# An antibody Fv against Arabidopsis sterol carrier protein 2

The binder covered a surface of Arabidopsis thaliana sterol carrier protein 2 centred on the first helix. A later helix and the C-terminal tail bordered one side, with the N-terminal segment and several strands nearby.

Target sequence: MANTQLKSDAIMDMMKEHLSTDAGKEVTEKIGLVYQINIAPKKLGFEEVTYIVDLKKGEVTKGKYEGGKVDATFSFKDDDFVKVATGKMNPQMAFIRGAMKIKGSLSAAQKFTPDIFPKPSKL

Starting Fv: VH: EVQLVESGAEVKKPGSSVKVSCKASGGDSDVNVISWVRQAPGQGLEWMGRIASVFDVTRYAQKFQGRVTITADESTSTAYMELSSLRSEDTAVYYCARMVYSGTKVAMAYWGQGTTVTVSS VL: QSALTQPASVSGSLGQSVTISCTGTSSNIGRFDSVSWYQQHPGKAPNLMIYDTNRASGVSNRFSGSKSGNTASLTISGLQAEDEADYYCSSRTDSNTWVFGGGTKLTVL

Predicted structure:
């Protein structure tokens, strides 16, 4: 497979599937915002891959947002995004630790919550 | 270098169940997505279902809904496929395959060696 | 009946080219960039050759994939004896499942 295989690529696919469920549709209606998520393979600011999480339409796409300006932009290293998505680190802790960088509307960013992801399985 | 090793061949009677294991080794991914695909003798490939193990998120082909259960154990990096109410038509080779993502493109990139399940009285 | 339609067999002479078609619908091939092609030799597990229109790692540039509308195609140029195998296409569906074509037996003459 291609050199740009990120752990986050699979997670984005699972998020897309989650947003099509009843629980995901509730999250989409509640938040109603468009987020950009940048994933760096190793180092923030380098070789980042961009995903758009459109919580107005319930869509996840790769690349630039075609609908104008996003409400907030989040940047992660691949490993840190995996921790947030799998519940090993909450978004607030990720921000405090510098694992998640934020640009854009502060009020929009505060709506970025774990219920955007499917719930991790219990062991 | 991802490797998938499946459990050994099984001979089963009609009406019973079979559980095939698929142990993954190699690679550096915390997120594993495993598909199960079967192939009856002289026939084509048939997708049965998949699991995204960390989320315990499954999808099954409609044909197998109600008879197939796919599970995973993250601590052992092992996925399982259990097929119940076996019939002679379920005689096949059962493959596990690790799905790999490149952006939004997805393919079954690594395959187990296959497990032969024979259903006969 | 397979969800994706492939010819049952194709043949070609050594050094020539063949194309194997895979026809689906707007609910699978026509919608997703996840069409993939697998080669299977007798008694062996399938081997990924093409994902979307890209070659899998280690696959000869004699293999190429393309897609137009609801039809994907695998083209094998410079046919060699070891290309004789079964070939399967696969696609993602609208219900987040995967489907395979019925398979194509390639004979190298």
């Amino acid at each position: 497979m291609a050199n740009t295989q990120l752990k986050s690529d699979a997670i984005m696919d699972m998020m897309k599937e989650h947003l099509s469920t009843d629980a995901g549709k509730e999250v989409t209606e509640k938040i109603g915002l468009v987020y950009q998520i940048n994933i760096a393979p190793k180092k923030l600011g380098f070789e980042e891959v961009t995903y758009i999480v459109d919580l107005k339409k319930g869509e996840v796409t790769k690349g630039k947002y075609e609908g104008g300006k996003v409400d907030a932009t989040f940047s992660f290293k691949d490993d840190d995004f995996v921790k947030v998505a799998t519940g090993k680190m909450n978004p607030q802790m990720a921000f405090i630790r510098g694992a998640m960088k934020i640009k854009g509307s502060l009020s929009a960013a505060q709506k970025f919550t774990p219920d955007i992801f499917p719930k991790p399985s219990k062991l | 270098e991802v490797q998938l090793v499946e459990s050994g061949a099984e001979v089963k009677k009609p009406g019973s169940s079979v559980k095939v294991s698929c142990k993954a080794s190699g690679g550096d991914s915390d997120v594993n997505v495993i598909s199960w695909v079967r192939q009856a003798p002289g026939q084509g490939l048939e997708w049965m279902g998949r699991i995204a193990s960390v989320f315990d998120v499954t999808r099954y082909a409609q044909k197998f809904q109600g008879r197939v259960t796919i599970t995973a154990d993250e601590s052992t990096s092992t996925a399982y496929m259990e097929l119940s109410s076996l019939r002679s038509e379920d005689t096949a080779v059962y493959y596990c395959a690790r799905m790999v993502y490149s952006g939004t493109k997805v393919a079954m990139a690594y395959w187990g060696q296959g497990t032969t399940v024979t259903v006969s009285s | 009946q397979s969800a994706l339609t492939q010819p049952a067999s194709v043949s070609g002479s050594l050094g020539q080219s063949v194309t194997i078609s895979c026809t689906g619908t707007s609910s699978n091939i026509g919608r997703f960039d996840s069409v993939s092609w697998y080669q299977q030799h007798p008694g062996k597990a399938p081997n990924l050759m093409i994902y979307d229109t890209n070659r899998a790692s280690g696959v000869s540039n004699r293999f190429s994939g393309s897609k137009s509308g609801n039809t994907a195609s695998l083209t094998i140029s410079g046919l060699q004896a070891e290309d004789e195998a079964d070939y399967y296409c696969s696609s993602r569906t609208d219900s987040n499942t995967w489907v395979f074509g019925g398979g194509t037996k390639l004979t190298v003459l």

All structures and outcomes here came from computational prediction, not from experiment. Numbering is sequential along each chain. Binder residues are marked heavy or light, and unmarked residues belong to the target.

At the start, heavy F55 lay against I11, M14, A85, T86 and P118, while heavy Y101 rested on D9, A10 and D13. Salt bridges joined heavy D30 to K7, light R92 to D13, and heavy R50 and heavy R59 to E17. Each candidate was made from, and compared with, the best design so far, called the reference.

## CDR-H2 and the edges of the site

For binding to the target, heavy F55L with heavy S102M was predicted to be neutral. The leucine kept I11 and M14 but no longer reached A85, T86 or P118, while the methionine spread along M1, A2, T4 and Q5. A loss in one loop may have offset a gain in the other. Neither change was kept.

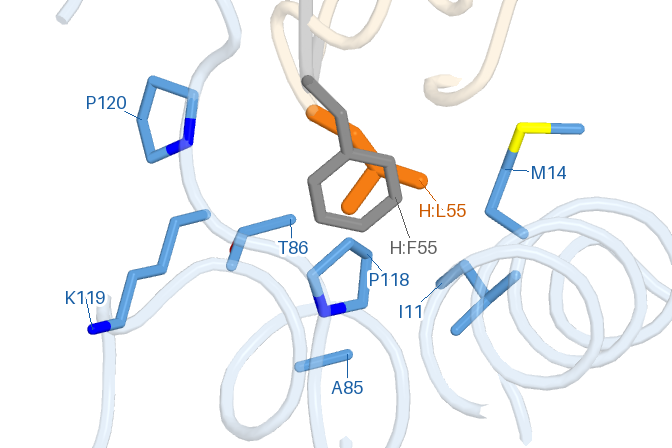
Heavy F55L near I11, M14 and P118, with the old side chain gray, the new one orange and target residues blue. Throughout, dashed lines are the polar contacts of just the one model drawn; a bond that most other predictions lack is treated as absent in the text.

The prediction for heavy F55W with heavy K105F placed the candidate below the reference. Tryptophan held I11, M14 and P118, added P120 and hydrogen-bonded to the A85 backbone, but left T86. Heavy F105 met N3, where the lysine had lacked a steady partner. These contacts did not readily explain the decline.

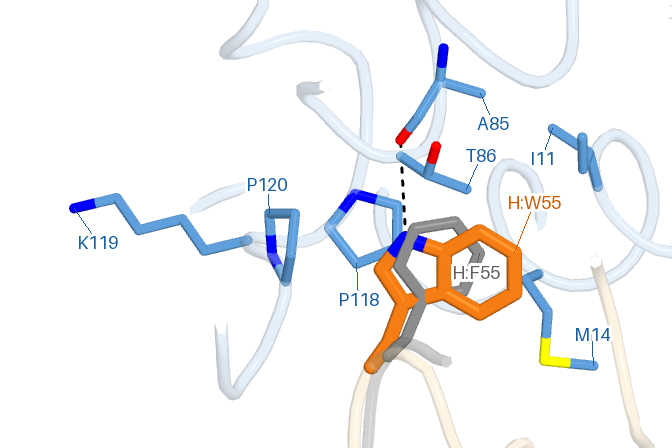
Heavy F55W among target I11, M14, A85, T86, P118 and P120.

The form carrying heavy S29Y and light N96L was modelled to grip the target less tightly. The tyrosine only grazed Q5, and the leucine settled against E17, whose charge it could not complement. The whole binder shifted, parting heavy R50 from M14 and heavy V54 from T86, which may have outweighed the new contacts.

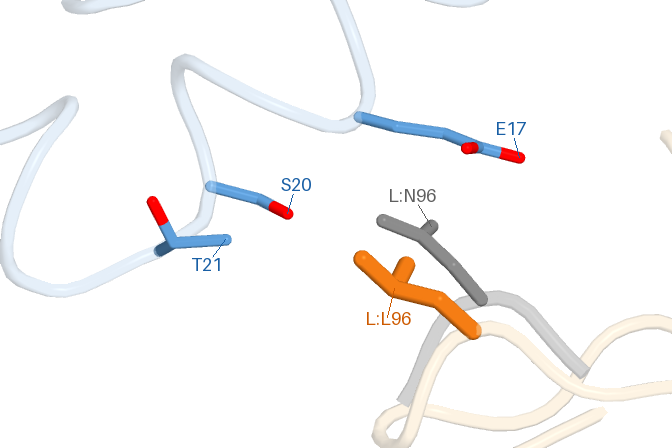
Light N96L near target E17, S20 and T21, with the old binder laid onto the new pose.

## CDR-H3 and the target's N-terminal region

Heavy V100F was expected to strengthen binding slightly, and it was carried forward. Valine had hardly reached Q5, whereas the longer phenylalanine lay against it. Heavy V31 also gained A10, but heavy Y101 lost its hydrogen bond to D13, a trade that may have limited the benefit.

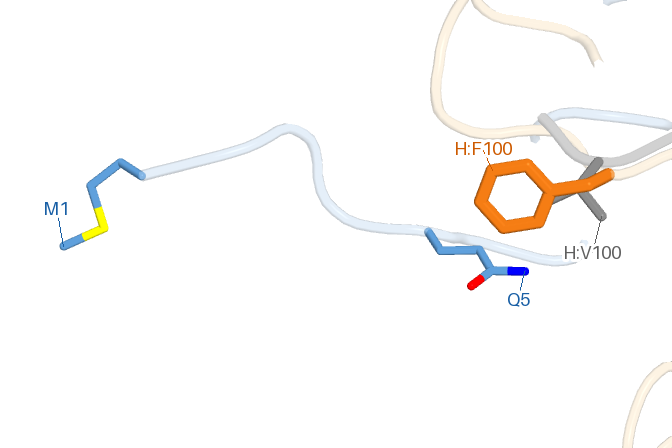
Heavy V100F beside target M1 and Q5.

Between the reference and the candidate with heavy T104F and light N96G, the better predicted binder was the candidate, and both changes were kept. Threonine had only brushed K62. The phenylalanine fitted between M12, D13 and K16 on the helix and Y51, V60, T61 and K62 on the target's strands, plausibly burying nonpolar surface, including the lysines' carbon chains. Light position 96 stayed at the fringe of E17.

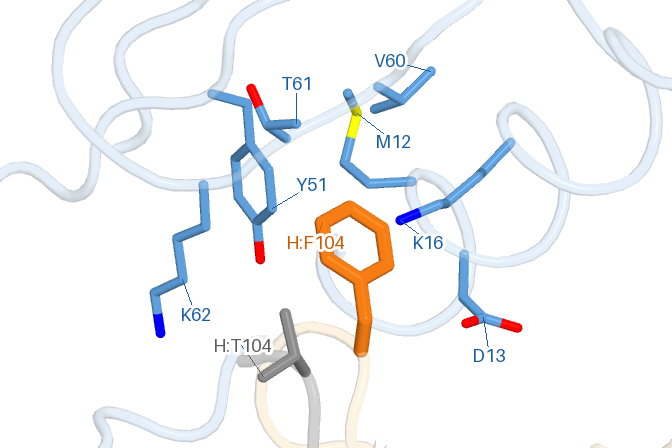
Heavy T104F among target M12, D13, K16, Y51, V60, T61 and K62.

The computed effect of heavy S102V on binding was neutral, so the serine stayed. Valine leaned on N3 and Q5, where serine had only skimmed N3 and D9, but the salt bridge from heavy D30 to K7 disappeared. Packing against a probably flexible terminus may have been worth little.

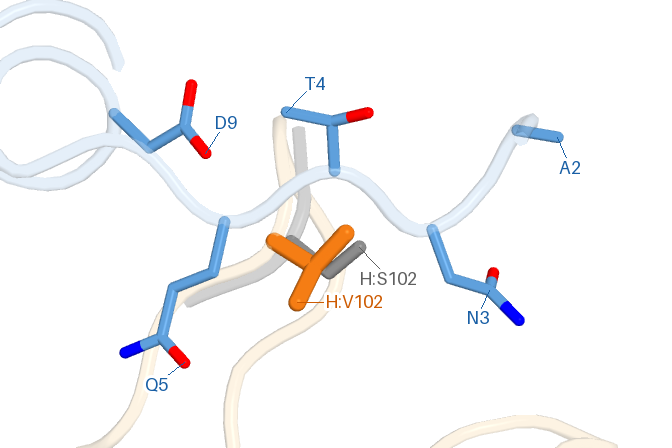
Heavy S102V near target N3, Q5 and D9.

## The loops around the first helix

Modelling put heavy V54P with light R92N far below the reference. Proline kept the valine's contact with T86, but the short, neutral asparagine could not replace the arginine's salt bridge to D13. Heavy D30 also switched from K7 to K88. The lost charge pair at D13 was a plausible cause, although proline could also have strained CDR-H2.

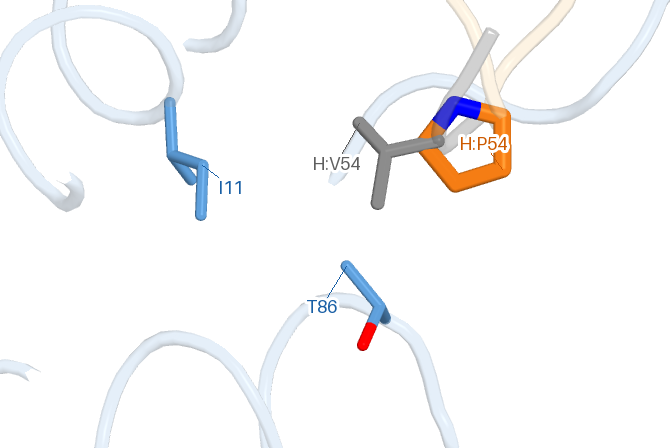
Heavy V54P beside target I11 and T86.

With heavy V57M and light R31K, the binder was predicted to hold the target about as tightly as before, and neither change was adopted. Methionine added M14 and E17 to the valine's contact with P118, and the nearby backbone formed hydrogen bonds to S121. In exchange, the heavy chain lost contacts with V82, F117 and P120. Light position 31 had no steady partner in either form.

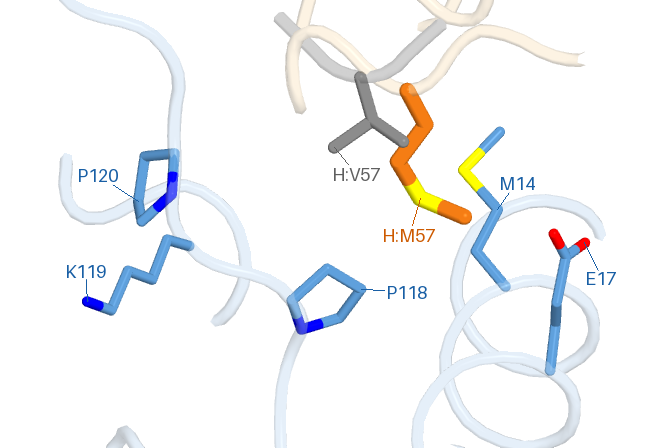
Heavy V57M near target M14, E17 and P118.

Heavy S102P with heavy F104T was expected to weaken binding greatly. The restored threonine touched V60 and T61 and made a backbone hydrogen bond to K16, but gave up M12, D13, Y51 and K62. The proline made no lasting contact. A smaller, more polar side chain probably suited this groove less well, though a stiffened loop could have shared the blame.

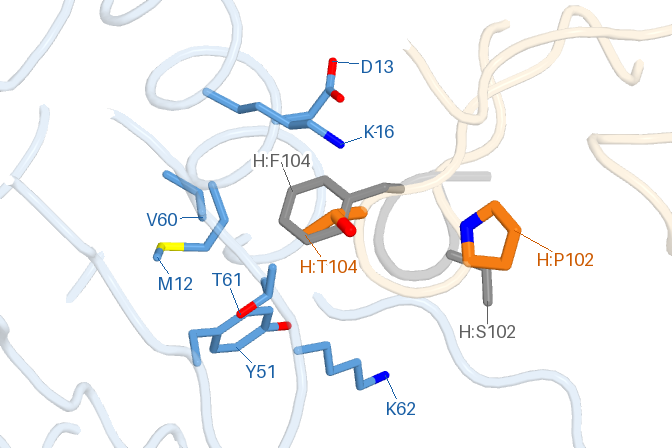
Heavy F104T and heavy S102P, with target M12, K16, Y51, V60 and T61.

Of the reference and the candidate with heavy V57D and heavy F104D, the reference was by far the better predicted binder. Heavy D57 still met P118, but heavy D104 only grazed Y51 and K62, and heavy R59 lost its salt bridge to E17. Carboxylates are costly to strip of water, and these two may also have been repelled by E17 and D13.

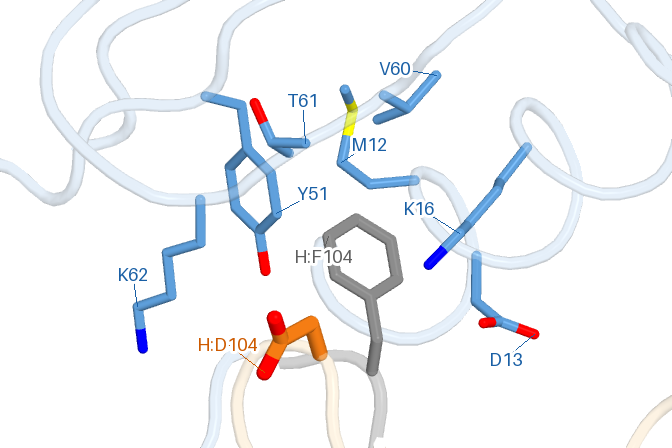
Heavy F104D among target M12, D13, K16, Y51 and K62.

For predicted binding, heavy D28W with heavy G103I was detrimental. In the reference, heavy D28 formed a salt bridge with K7, whereas tryptophan found no steady partner. Isoleucine reached N3 and K62 but lost the glycine's backbone hydrogen bond to D9, and heavy Y101 and heavy F104 slipped off D9 and Y51 respectively. Either the missing charge or crowding in CDR-H3 could have been responsible.

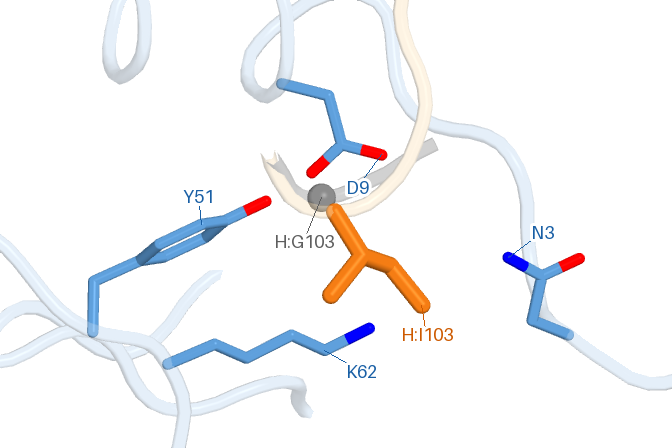
Heavy G103I near target N3, D9, Y51 and K62.

Two reversions, heavy F100V and light G96N, came out level with the reference in the prediction and were not adopted. Valine touched M1 in place of Q5, and asparagine rested on E17. This candidate differed from the start only by heavy T104F, which pointed to that change as the main source of the gain so far.

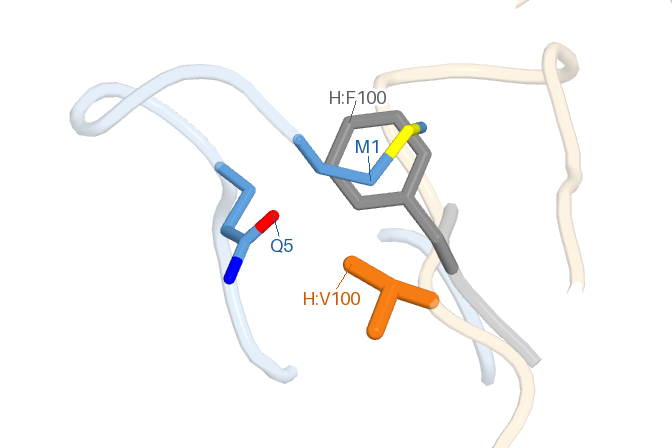
Heavy F100V beside target M1 and Q5.

The form with heavy F104D and light G96N was modelled to grip far less tightly. Aspartate made only glancing contact with K16 and K62, abandoning the ring's broad packing, and a hydrogen bond from light N96 to E17 did not compensate. Since the previous candidate had tolerated the same light change, the aspartate was the likely cause.

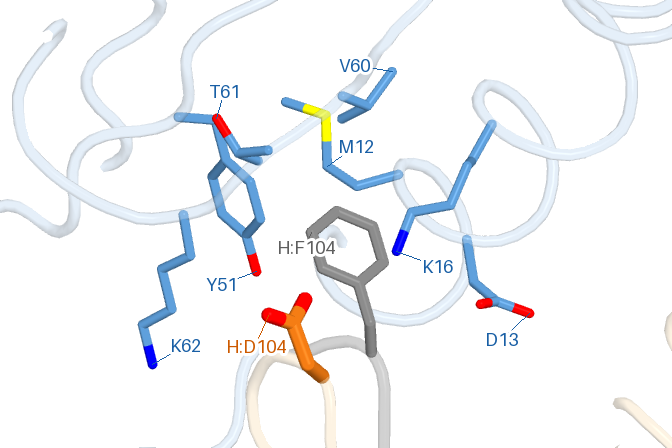
Heavy F104D with target D13, K16, Y51, V60 and K62.

Heavy S29W with light N54H was expected to leave binding essentially unchanged, and the reference stood. The serine had just reached K7, and neither new side chain engaged the target steadily. Elsewhere, heavy S102 gained a hydrogen bond to Q5 while heavy G103 lost its bond to D9. Bulk without a partner seemed to offer nothing.

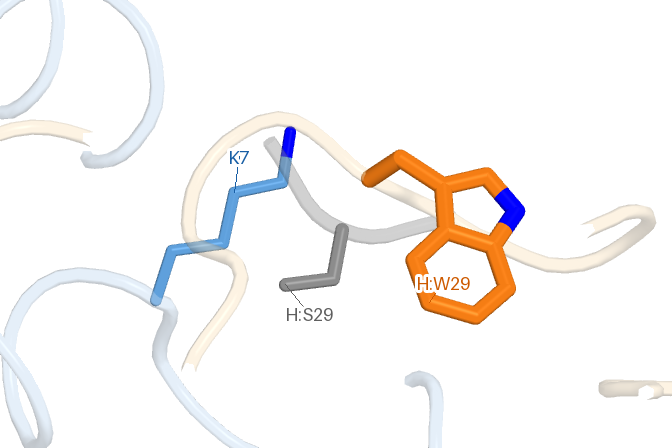
Heavy S29W near target K7.

## The C-terminal tail and the strand-side groove

Between the reference and the candidate with heavy V54I and heavy F55G, the prediction favored the reference. Isoleucine extended from T86 to I11, M14 and P118, covering much of the ground the ring had vacated, though not F117. Glycine offered only a backbone hydrogen bond to K119, and heavy D30 lost its salt bridge to K7. The larger neighbour apparently could not fully replace the phenylalanine.

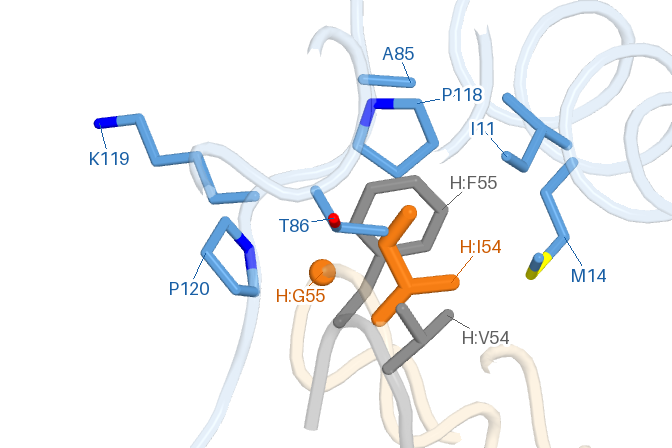
Heavy F55G and heavy V54I among target I11, M14, T86, P118 and K119.

For binding to the target, heavy V57M with light G96N was computed to be beneficial, and this candidate became the reference. Methionine again reached beyond P118 to M14 and E17, the backbones of heavy S53 and heavy V54 hydrogen-bonded to S121, and asparagine sat against E17 more fully than glycine had. Each change had appeared earlier in a neutral pair, so the gain may have needed both side chains around E17.

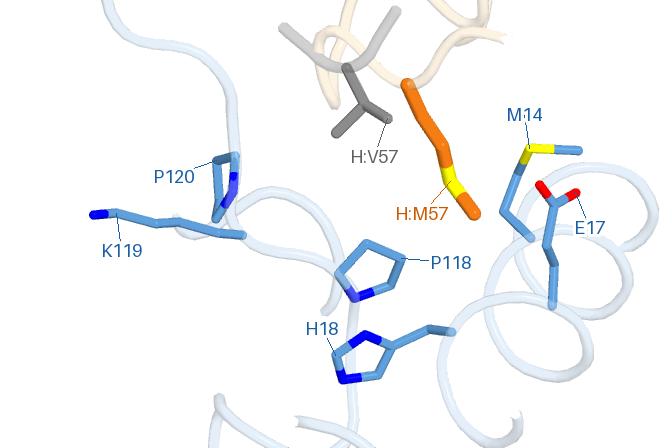
Heavy V57M with target M14, E17, H18 and P118.

Modelling placed heavy M57W level with the new reference, so methionine stayed. Tryptophan kept M14, E17 and P118 and added H18. The loop's backbone bonding to S121 moved from heavy S53 and heavy V54 to heavy D56. The site seemed to accommodate the larger ring without rewarding it.

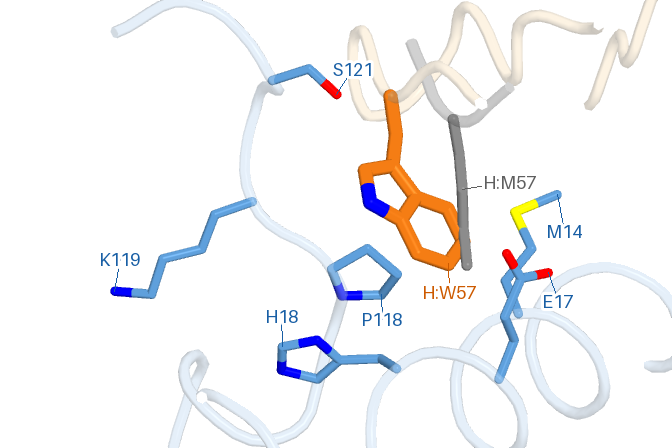
Heavy M57W near target M14, E17, H18, P118 and S121.

With heavy M57I and heavy F100V, the binder was predicted to hold on slightly less tightly. The shorter, branched isoleucine touched P118 and P120 but not M14 or E17, while valine still met Q5. Heavy D28 also lost its salt bridge to K7. Reduced reach toward the helix was one possible cause, but the two changes were not separated.

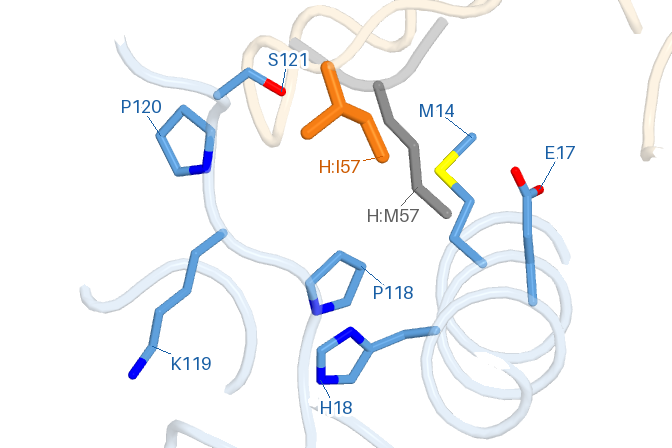
Heavy M57I near target M14, E17, P118 and P120.

Heavy F104V with light Y51N was expected to leave binding about the same, and neither change was kept. Valine lost the ring's broad packing and only brushed target Y51 and K62, and the light-chain framework lost its hydrogen bond to N3. Heavy R50 gained M14, heavy M57 gained H18, and heavy Y101 recovered its hydrogen bond to D13. The contacts did not fully explain this tolerance, but alongside the threonine and aspartate results it suggested that nonpolar character mattered more than size at heavy position 104.

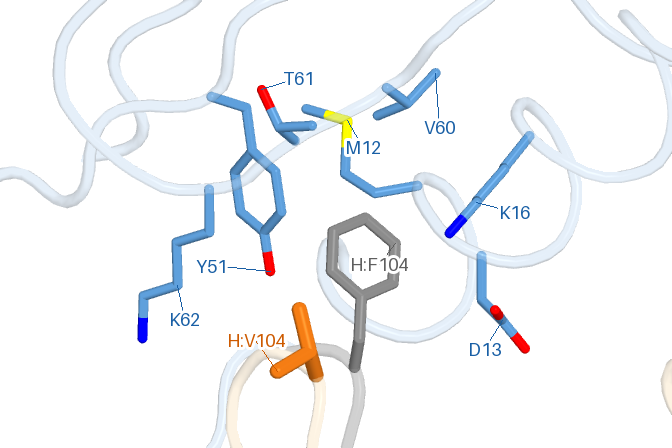
Heavy F104V among target M12, K16, Y51, V60 and K62.

## The whole interface

The best design carried heavy V57M, heavy V100F and heavy T104F, with light N96 restored. It was predicted to bind far better than the start, and its interface was modelled with confidence.

Final Fv: VH: EVQLVESGAEVKKPGSSVKVSCKASGGDSDVNVISWVRQAPGQGLEWMGRIASVFDMTRYAQKFQGRVTITADESTSTAYMELSSLRSEDTAVYYCARMFYSGFKVAMAYWGQGTTVTVSS VL: QSALTQPASVSGSLGQSVTISCTGTSSNIGRFDSVSWYQQHPGKAPNLMIYDTNRASGVSNRFSGSKSGNTASLTISGLQAEDEADYYCSSRTDSNTWVFGGGTKLTVL

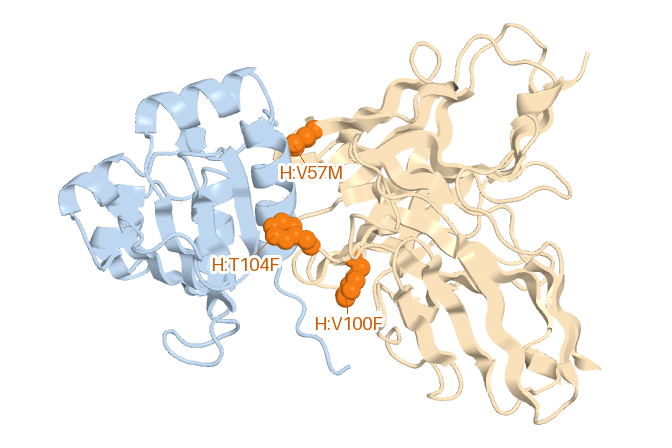
The final complex, with the target pale blue, the binder pale orange and side chains that differ from the start as orange spheres.

The predictions favored nonpolar side chains on both sides of the target's first helix. Toward the strands, phenylalanine at heavy 104 had the clearest support, although valine was tolerated in one pairing. Toward M14 and P118, they favored phenylalanine at heavy 55, with leucine tolerated in one pairing, and a long side chain at heavy 57, either methionine or tryptophan, together with light N96. Heavy F100 against Q5 added a little.

Along the helix, the favored design matched charges: heavy D28 and heavy D30 with K7, light R92 with D13, and heavy R50 and heavy R59 with E17. It also kept heavy Y101 and heavy G103 against D9.

The predictions argued most strongly against a polar or acidic residue at heavy 104. Evidence from paired changes also counted against removing light R92 or heavy D28, enlarging heavy G103, placing glycine or tryptophan at heavy 55, and putting proline at heavy 54 or heavy 102. Candidates with aromatic rings at the peripheral heavy positions 29 and 105 showed no predicted benefit.